Designing a minibinder against an S26 family signal peptidase

We start with a 64-residue minibinder, modelled with its second strand paired against a strand of the target, an S26 family signal peptidase from Alphaproteobacteria.

Target sequence: MSRRPFIALALGGVGCALLAWRPAPPRLMWNTTSSVPIGAYWLRPPGALRVGDIVAVDPPPPVARWLATRGLLPAGVPLLKPVAGLPGQVVCRTRDLVTIDGQPIGQARQRDRLGRPLPRWSGCHRLAQDELFLMNAQAPASFDGRYFGVTRRADVLARAERLGASGDDGLRAGGRP

Starting design: MVKVFYLKEFNPSNEEEIRELVREMLREHREVKRKNPSSGVIFVFPGLTPDQARKLVKIMEELR

A model of the two together, with the target as the first chain:
């Protein structure tokens, strides 16, 4: 009995769409995909961001469609990625190498594991006050800013704090200002 | 391939309801991984309080 509402409610009706327009992001996400460490994430207002913070973003329609058609993330689901670059920093992609302020942070691939071409950009970009660069340097297979370029701050729904066995500082009121 | 479960109406009133949910979450996670190890699941909880979320995480660690 109680399981049917849990499983059958993969939805958002018209009324839910109106409520979803408010700035309150989902509270908790449990993620087992490979783009960030597997675990539970508590979603808080973004506030001031730091390199290494994980954010939940609403990807722009072309990116969202690209992810959905490849089965990487269904439409309407926030994308979790770490912040690698902040306003004022210079992000470059030269061929496959990605740098921030001249420091190499990782490589892009030309094709995914099925041989399909991955998006490319090139050149250098100084991040504006409303821009971030999202990239998981620890995950060579991550589909992030090395392919999609910069992320607008307006597309950031939340800062995501990973919950662990040793602590849950992300659940405390205020956490980090 | 990613499966997503959006649990808008889940508002547990006691720990046993959270525990049953976690059993179902872990069961679904294992089934998805069994069929395709490169797949994953995402569970989204828009309405949980911090106390409910702490209990859910603690129970997830207990039942893993």
């Amino acid at each position: 009995m109680s399981r049917r509402p849990f499983i059958a409610l993969a939805l958002g009706g018209v009324g839910c769409a109106l409520l979803a327009w408010r700035p309150a992001p989902p509270r908790l996400m449990w993620n087992t995909t490979s783009s960030v460490p597997i675990g539970a994430y508590w979603l808080r207002p973004p506030g001031a961001l730091r390199v290494g913070d994980i954010v939940a973003v609403d990807p722009p329609p072309p990116v969202a469609r690209w992810l959905a058609t490849r089965g990487l993330l269904p439409a309407g689901v926030p994308l979790l990625k770490p912040v690698a670059g902040l306003p004022g920093q210079v992000v470059c992609r030269t061929r496959d190498l990605v740098t921030i302020d001249g420091q190499p942070i990782g490589q892009a691939r030309q094709r995914d594991r099925l041989g399909r071409p991955l998006p490319r950009w090139s050149g250098c970009h100084r991040l504006a006050q409303d821009e971030l660069f999202l990239m998981n340097a620890q995950a060579p297979a991550s589909f992030d800013g090395r392919y999609f370029g910069v992320t607008r701050r307006a597309d950031v729904l939340a800062r995501a704090e990973r919950l662990g066995a040793s602590g849950d500082d992300g659940l405390r009121a205020g956490g980090r200002p | 391939m990613v499966k997503v479960f959006y649990l808008k109406e889940f508002n547990p009133s006691n720990e046993e309801e959270i525990r049953e949910l976690v059993r179902e979450m872990l069961r679904e996670h294992r089934e998805v991984k069994r069929k395709n190890p490169s797949s994953g699941v995402i569970f989204v909880f828009p309405g949980l309080t911090p106390d409910q979320a702490r209990k859910l995480v603690k129970i997830m660690e207990e039942l893993r």

Binder residues V41, F43 and F45 make backbone hydrogen bonds along the target stretch from R27 to T32. The binder's first helix rests on target W30, its second covers L28, W42 and L163, and its N-terminal end lies against P74 and V77. Nothing here is measured in a lab: the structures are predictions, and each effect is judged by the model's score for the interface.

1. The first variant is E20Y, at a position in the binder's first helix with no steady target contact. The score is essentially unchanged. Binder V2 picks up target L72, but the tyrosine itself finds no lasting partner, which probably explains the indifference.

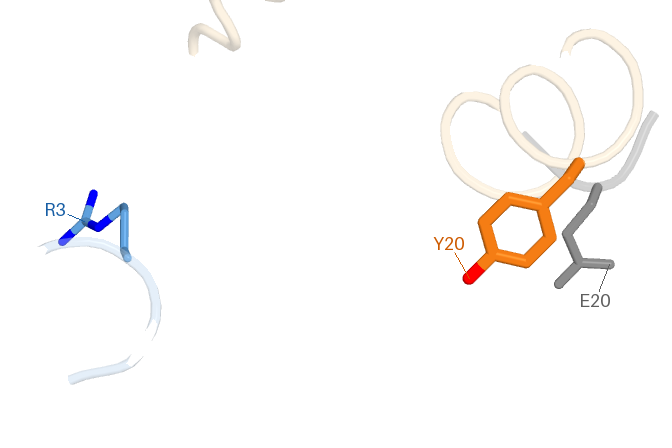
E20Y near target R3, with the old side chain in gray, the new one in orange and target residues in blue. These views use one predicted model apiece and draw its polar contacts as dashes; only those that persist from model to model count as bonds in the text.

2. L21V shortens the neighboring residue, which also lacks a steady hold on the target. The variant scores level with the starting design. Valine stays out of the interface too, so we keep the leucine.

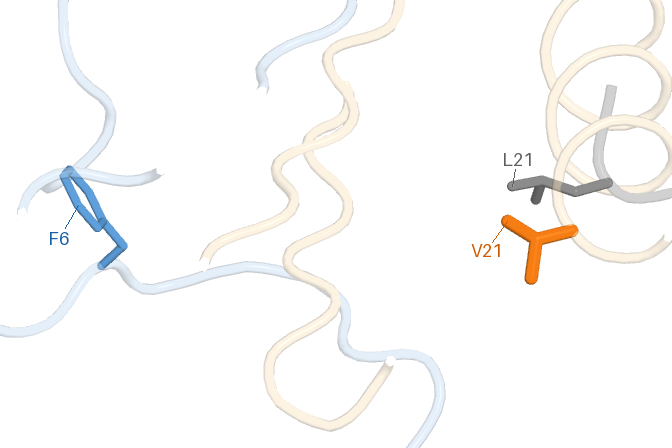
L21V, shown with target F6.

3. P50K, A53V and M60N all alter the second helix, where P50 touches target W42, A53 touches L28 and W42, and M60 touches W30. The combination is predicted to weaken binding. The model cannot place this binder with confidence. Charge, bulk or polarity may each disturb these hydrophobic contacts, but we cannot tell which matters.

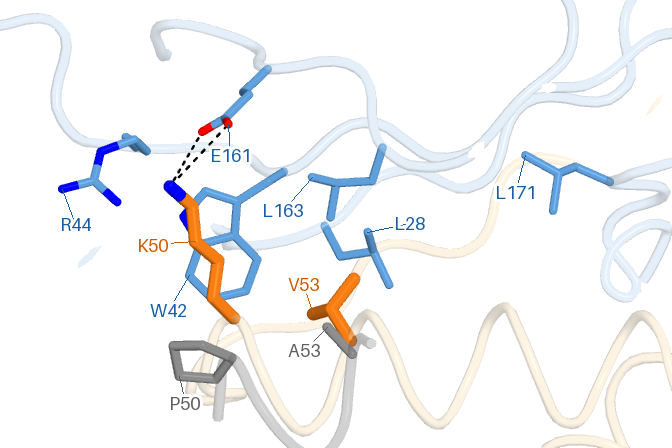
A53V and P50K, with target residues including L28, W42 and L163.

4. Now take Y6E, L48R and R54P. Y6, in the first strand, grazes target A10; loop residue L48 lies against L28; and R54, in the second helix, meets D168 and L171. This variant is a poorer predicted binder, with no reliable pose. A proline within a helix and a charge beside a leucine are both plausible causes, though neither is tested alone.

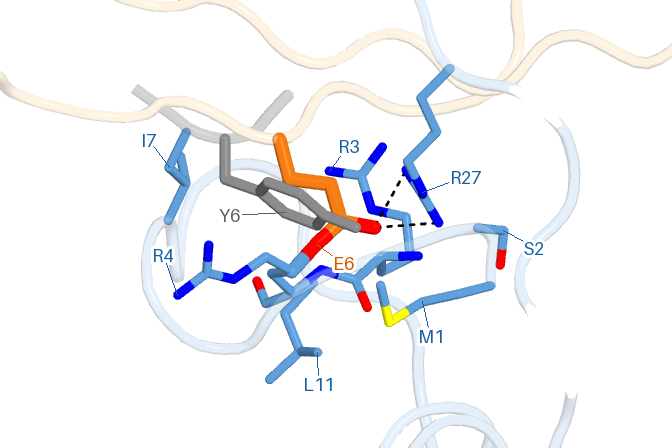
Y6E, with target residues including R3, R4, I7 and R27.

5. Y6M changes only the tyrosine that brushes target A10. Predicted binding stays about the same. Methionine makes no steady contact, and a new hydrogen bond from binder K33 to the backbone of target T32 brings no evident gain. The starting design remains the current lead.

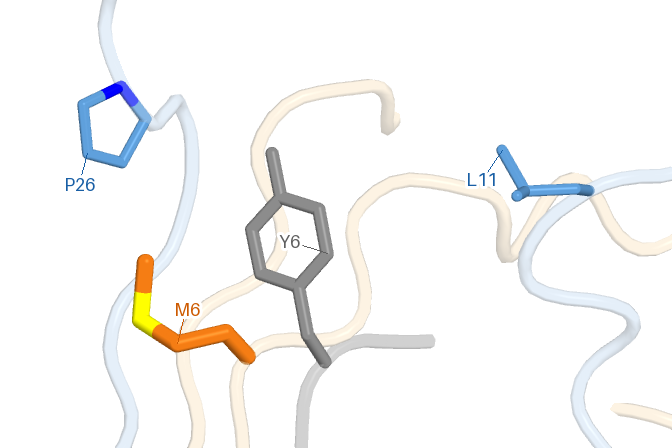
Y6M, shown with target L11 and P26.

6. V44I adds a methylene group in the pairing strand, where valine rests on target P26 and M29. The change is predicted to strengthen binding, and the variant becomes the current lead. Isoleucine keeps both partners, binder V41 now reaches target W30, and the K33 hydrogen bond appears again. The larger side chain probably fills this hydrophobic spot more fully, while its beta branching still suits a strand.

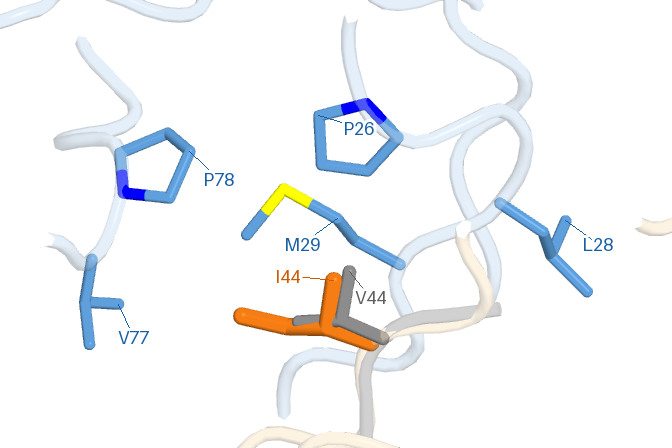
V44I among target P26, L28, M29, V77 and P78.

7. V2L enlarges a loop residue near the binder's N terminus that touches target T33 and L72 in the current lead. The variant is inferior by the score. Leucine keeps T33 and trades L72 for L73 and P74, while binder H29 loses a hydrogen bond to target T32 and V41 loses W30. In this background, the cost may come from those losses elsewhere.

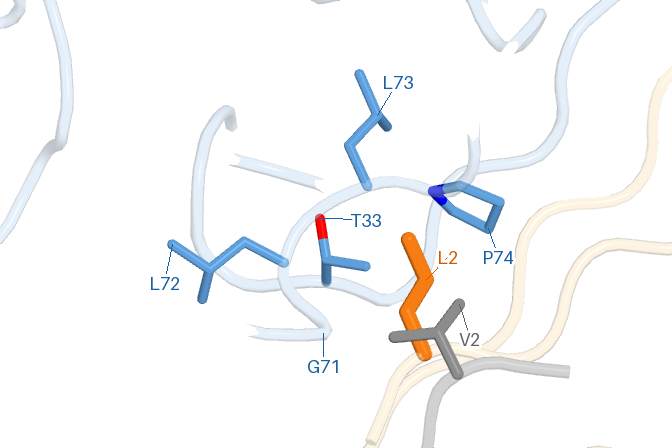
V2L with target T33, L72, L73 and P74, the earlier binder overlaid on the new pose.

8. V41D puts an acid in the pairing strand, where valine contacts target W30 and T32 and its backbone hydrogen-bonds to T32. This is predicted to impair binding. No confident placement emerges. Aspartate is a poor strand former and costly to shield from water, and either property could be responsible.

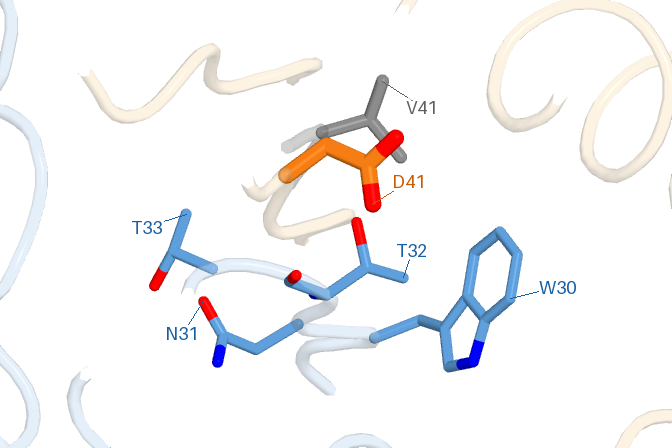
V41D with target W30, N31, T32 and T33, the variant overlaid on the earlier design's pose.

9. P46S changes the loop just after the pairing strand, where proline only skims target P25, P26 and R27. The variant scores above the current lead and replaces it, carrying V44I along. Serine touches the same residues lightly, and A24 as well, so the contacts do little to explain the gain. Removing the proline ring may let the loop settle more easily.

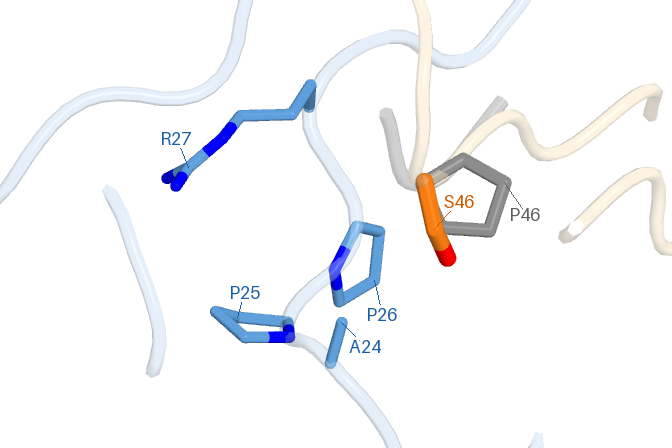
P46S with target A24, P25, P26 and R27, the earlier binder overlaid on the new pose.

10. L26G removes a first-helix side chain that sits against target W30. The variant scores far below the current lead. The model has no dependable pose for it. Glycine offers no hydrophobic surface and tends to destabilize helices, so both the contact and the binder's fold may suffer.

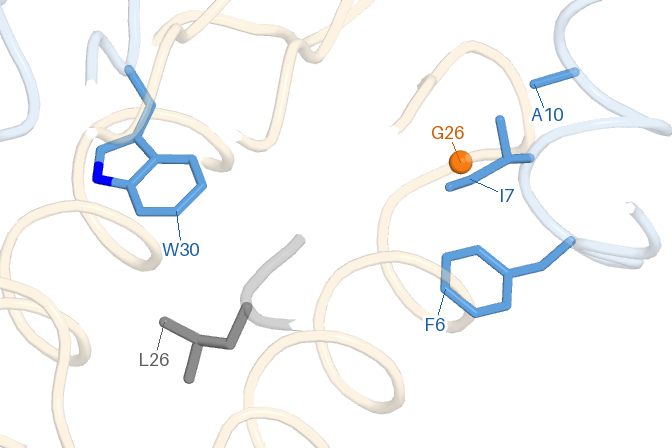
L26G with target F6, I7, A10 and W30, the variant overlaid on the earlier design's pose.

11. Next come V2H, L48I and P50L together. In the current lead, V2 touches target T33 and P74, L48 barely reaches R27, L28 and W42, and P50 rests on W42. The result is a better predicted binder, and all three changes pass into the current lead. The pose shifts: H2 meets T33 and L72, I48 settles on L28, and L50 spans W42 and L163. Binder E61 gains a hydrogen bond to the backbone of target A165, while R54 lets go of L171 and L56 of L28. Fuller coverage of the hydrophobic patch is a reasonable explanation, but no single change can take the credit.

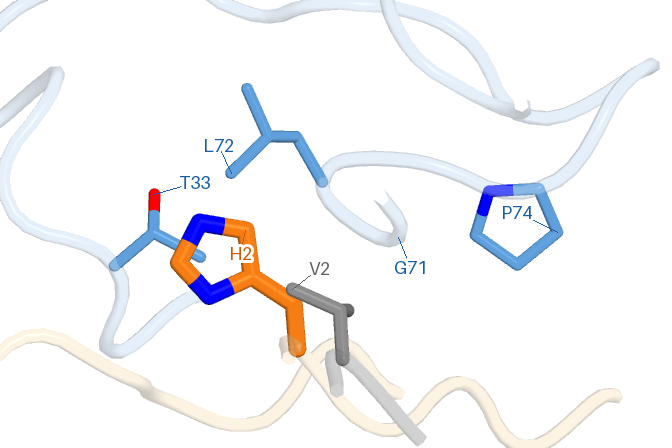
V2H, shown with target T33, G71, L72 and P74.

12. We see V41D again, now in a background where valine has side-chain contact and backbone hydrogen bonds with target T32. The variant scores below the current lead. This time there is a pose to inspect: aspartate keeps the backbone bonds and adds a hydrogen bond to T32, but loses the packing. Binder R54 also comes close to the like-charged target R44. The extra bond apparently does not repay the cost of an acid here.

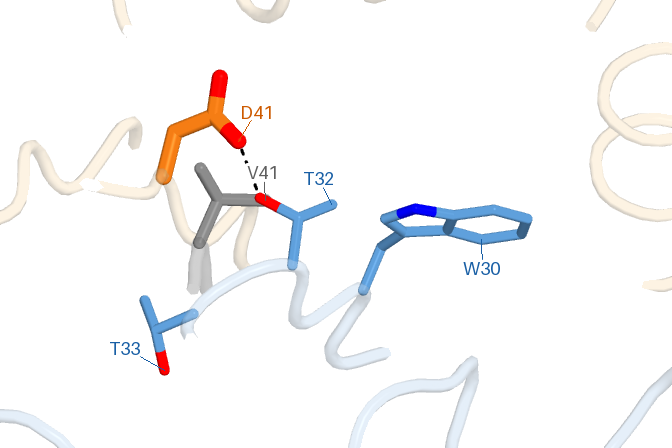
V41D beside target W30, T32 and T33.

13. V41E puts a longer acid in place of the same valine against target T32. It is predicted to weaken binding. Glutamate keeps the backbone bonds and both packs against and hydrogen-bonds to T32, yet the pose moves. Binder L56 and V57 gain target W30, while H29 loses its hydrogen bond to T32 and S46 loses one to the backbone of A24. Taken together, the position 41 variants suggest that negative charge is unwelcome even when packing survives.

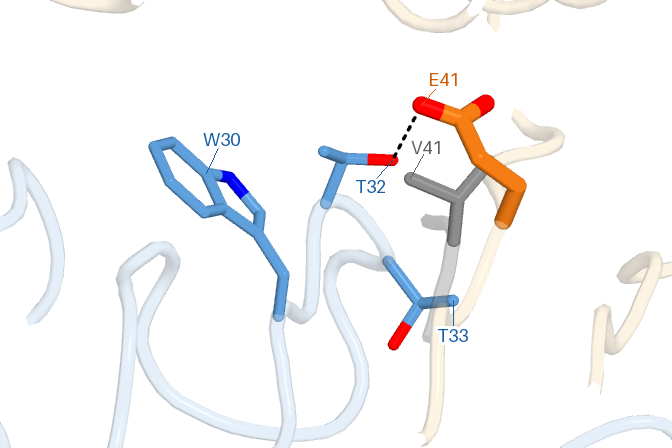
V41E beside target W30, T32 and T33.

14. H2L replaces the histidine that touches target T33 and L72. The score hardly moves, and histidine stays. Leucine contacts T33, L73 and P74, just as in variant 7, but without the losses elsewhere. Its effect seems to depend on the background, and this tie hints that histidine is not essential to the gain in variant 11.

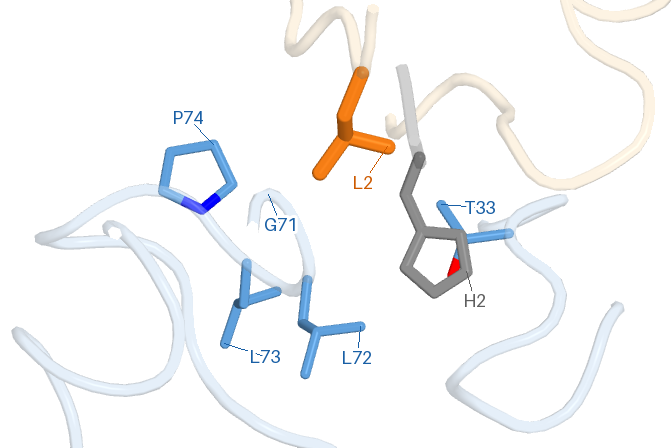
H2L, shown with target T33, G71, L72, L73 and P74.

15. I42F, S46A and L50A come together. Strand residue I42 touches target T33 and V77, S46 contacts A24 and hydrogen-bonds to its backbone, and L50 covers W42 and L163. The variant is inferior by the score. In a shifted pose, F42 adds N31, L73 and P74, and binder I44 gains V77, but A46 lacks the hydrogen bond and A50 no longer reaches L163. Those losses may outweigh the additions, or the ring may crowd the strand; we cannot separate the effects.

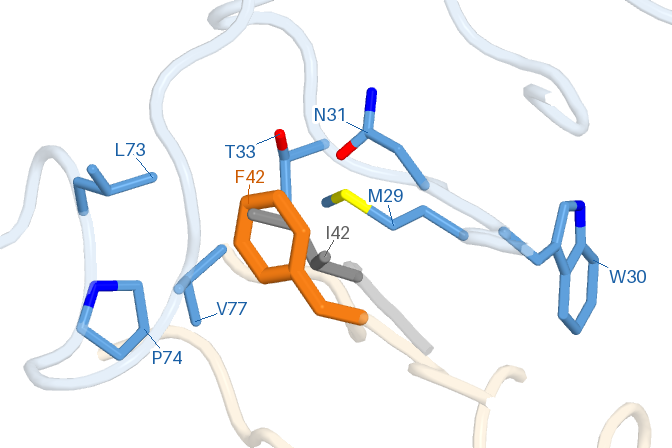
I42F, with target residues including N31, T33, L73, P74 and V77.

The best design overall is variant 11, carrying V2H, V44I, P46S, L48I and P50L. It scores far above the starting design, and its interface is predicted with confidence.

Final design: MHKVFYLKEFNPSNEEEIRELVREMLREHREVKRKNPSSGVIFIFSGITLDQARKLVKIMEELR

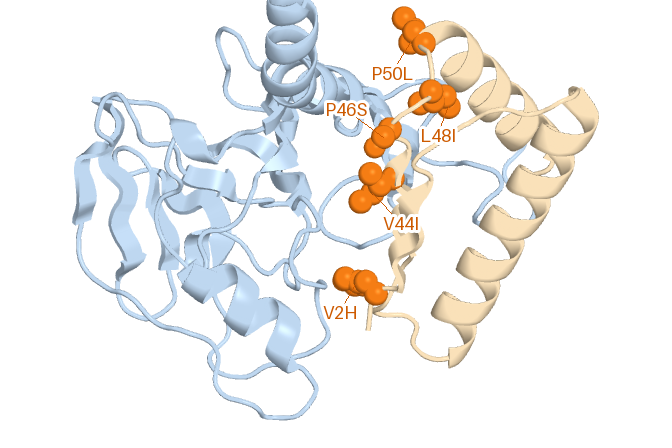
The whole final complex, with the target in pale blue, the binder in pale orange and side chains that differ from the start as orange spheres.

So what does this target want? The predictions favor backbone pairing from binder positions 41, 43 and 45 to target R27 through T32, dressed with hydrophobic side chains: valine at 41 against T32, phenylalanines at 43 and 45 against W30 and L28, and isoleucine rather than valine at 44 against P26 and M29. Just beyond the strand, they prefer serine to proline at 46, which in the final model hydrogen-bonds to target A24.

Around that strand, the favored design is largely nonpolar. Binder M25 and M60 cover target W30, L26 meets L171, and I48, L50, A53 and V57 share the patch formed by L28, W42 and L163, though these are mostly untested singly. Binder H29 and E61 add hydrogen bonds to target T32 and A165. The single changes tried at positions 6, 20 and 21 make little difference, and position 2 depends on context. The predictions argue against acids at 41 and glycine at 26 and, less certainly, against charged or polar residues on the hydrophobic face or a proline within the second helix.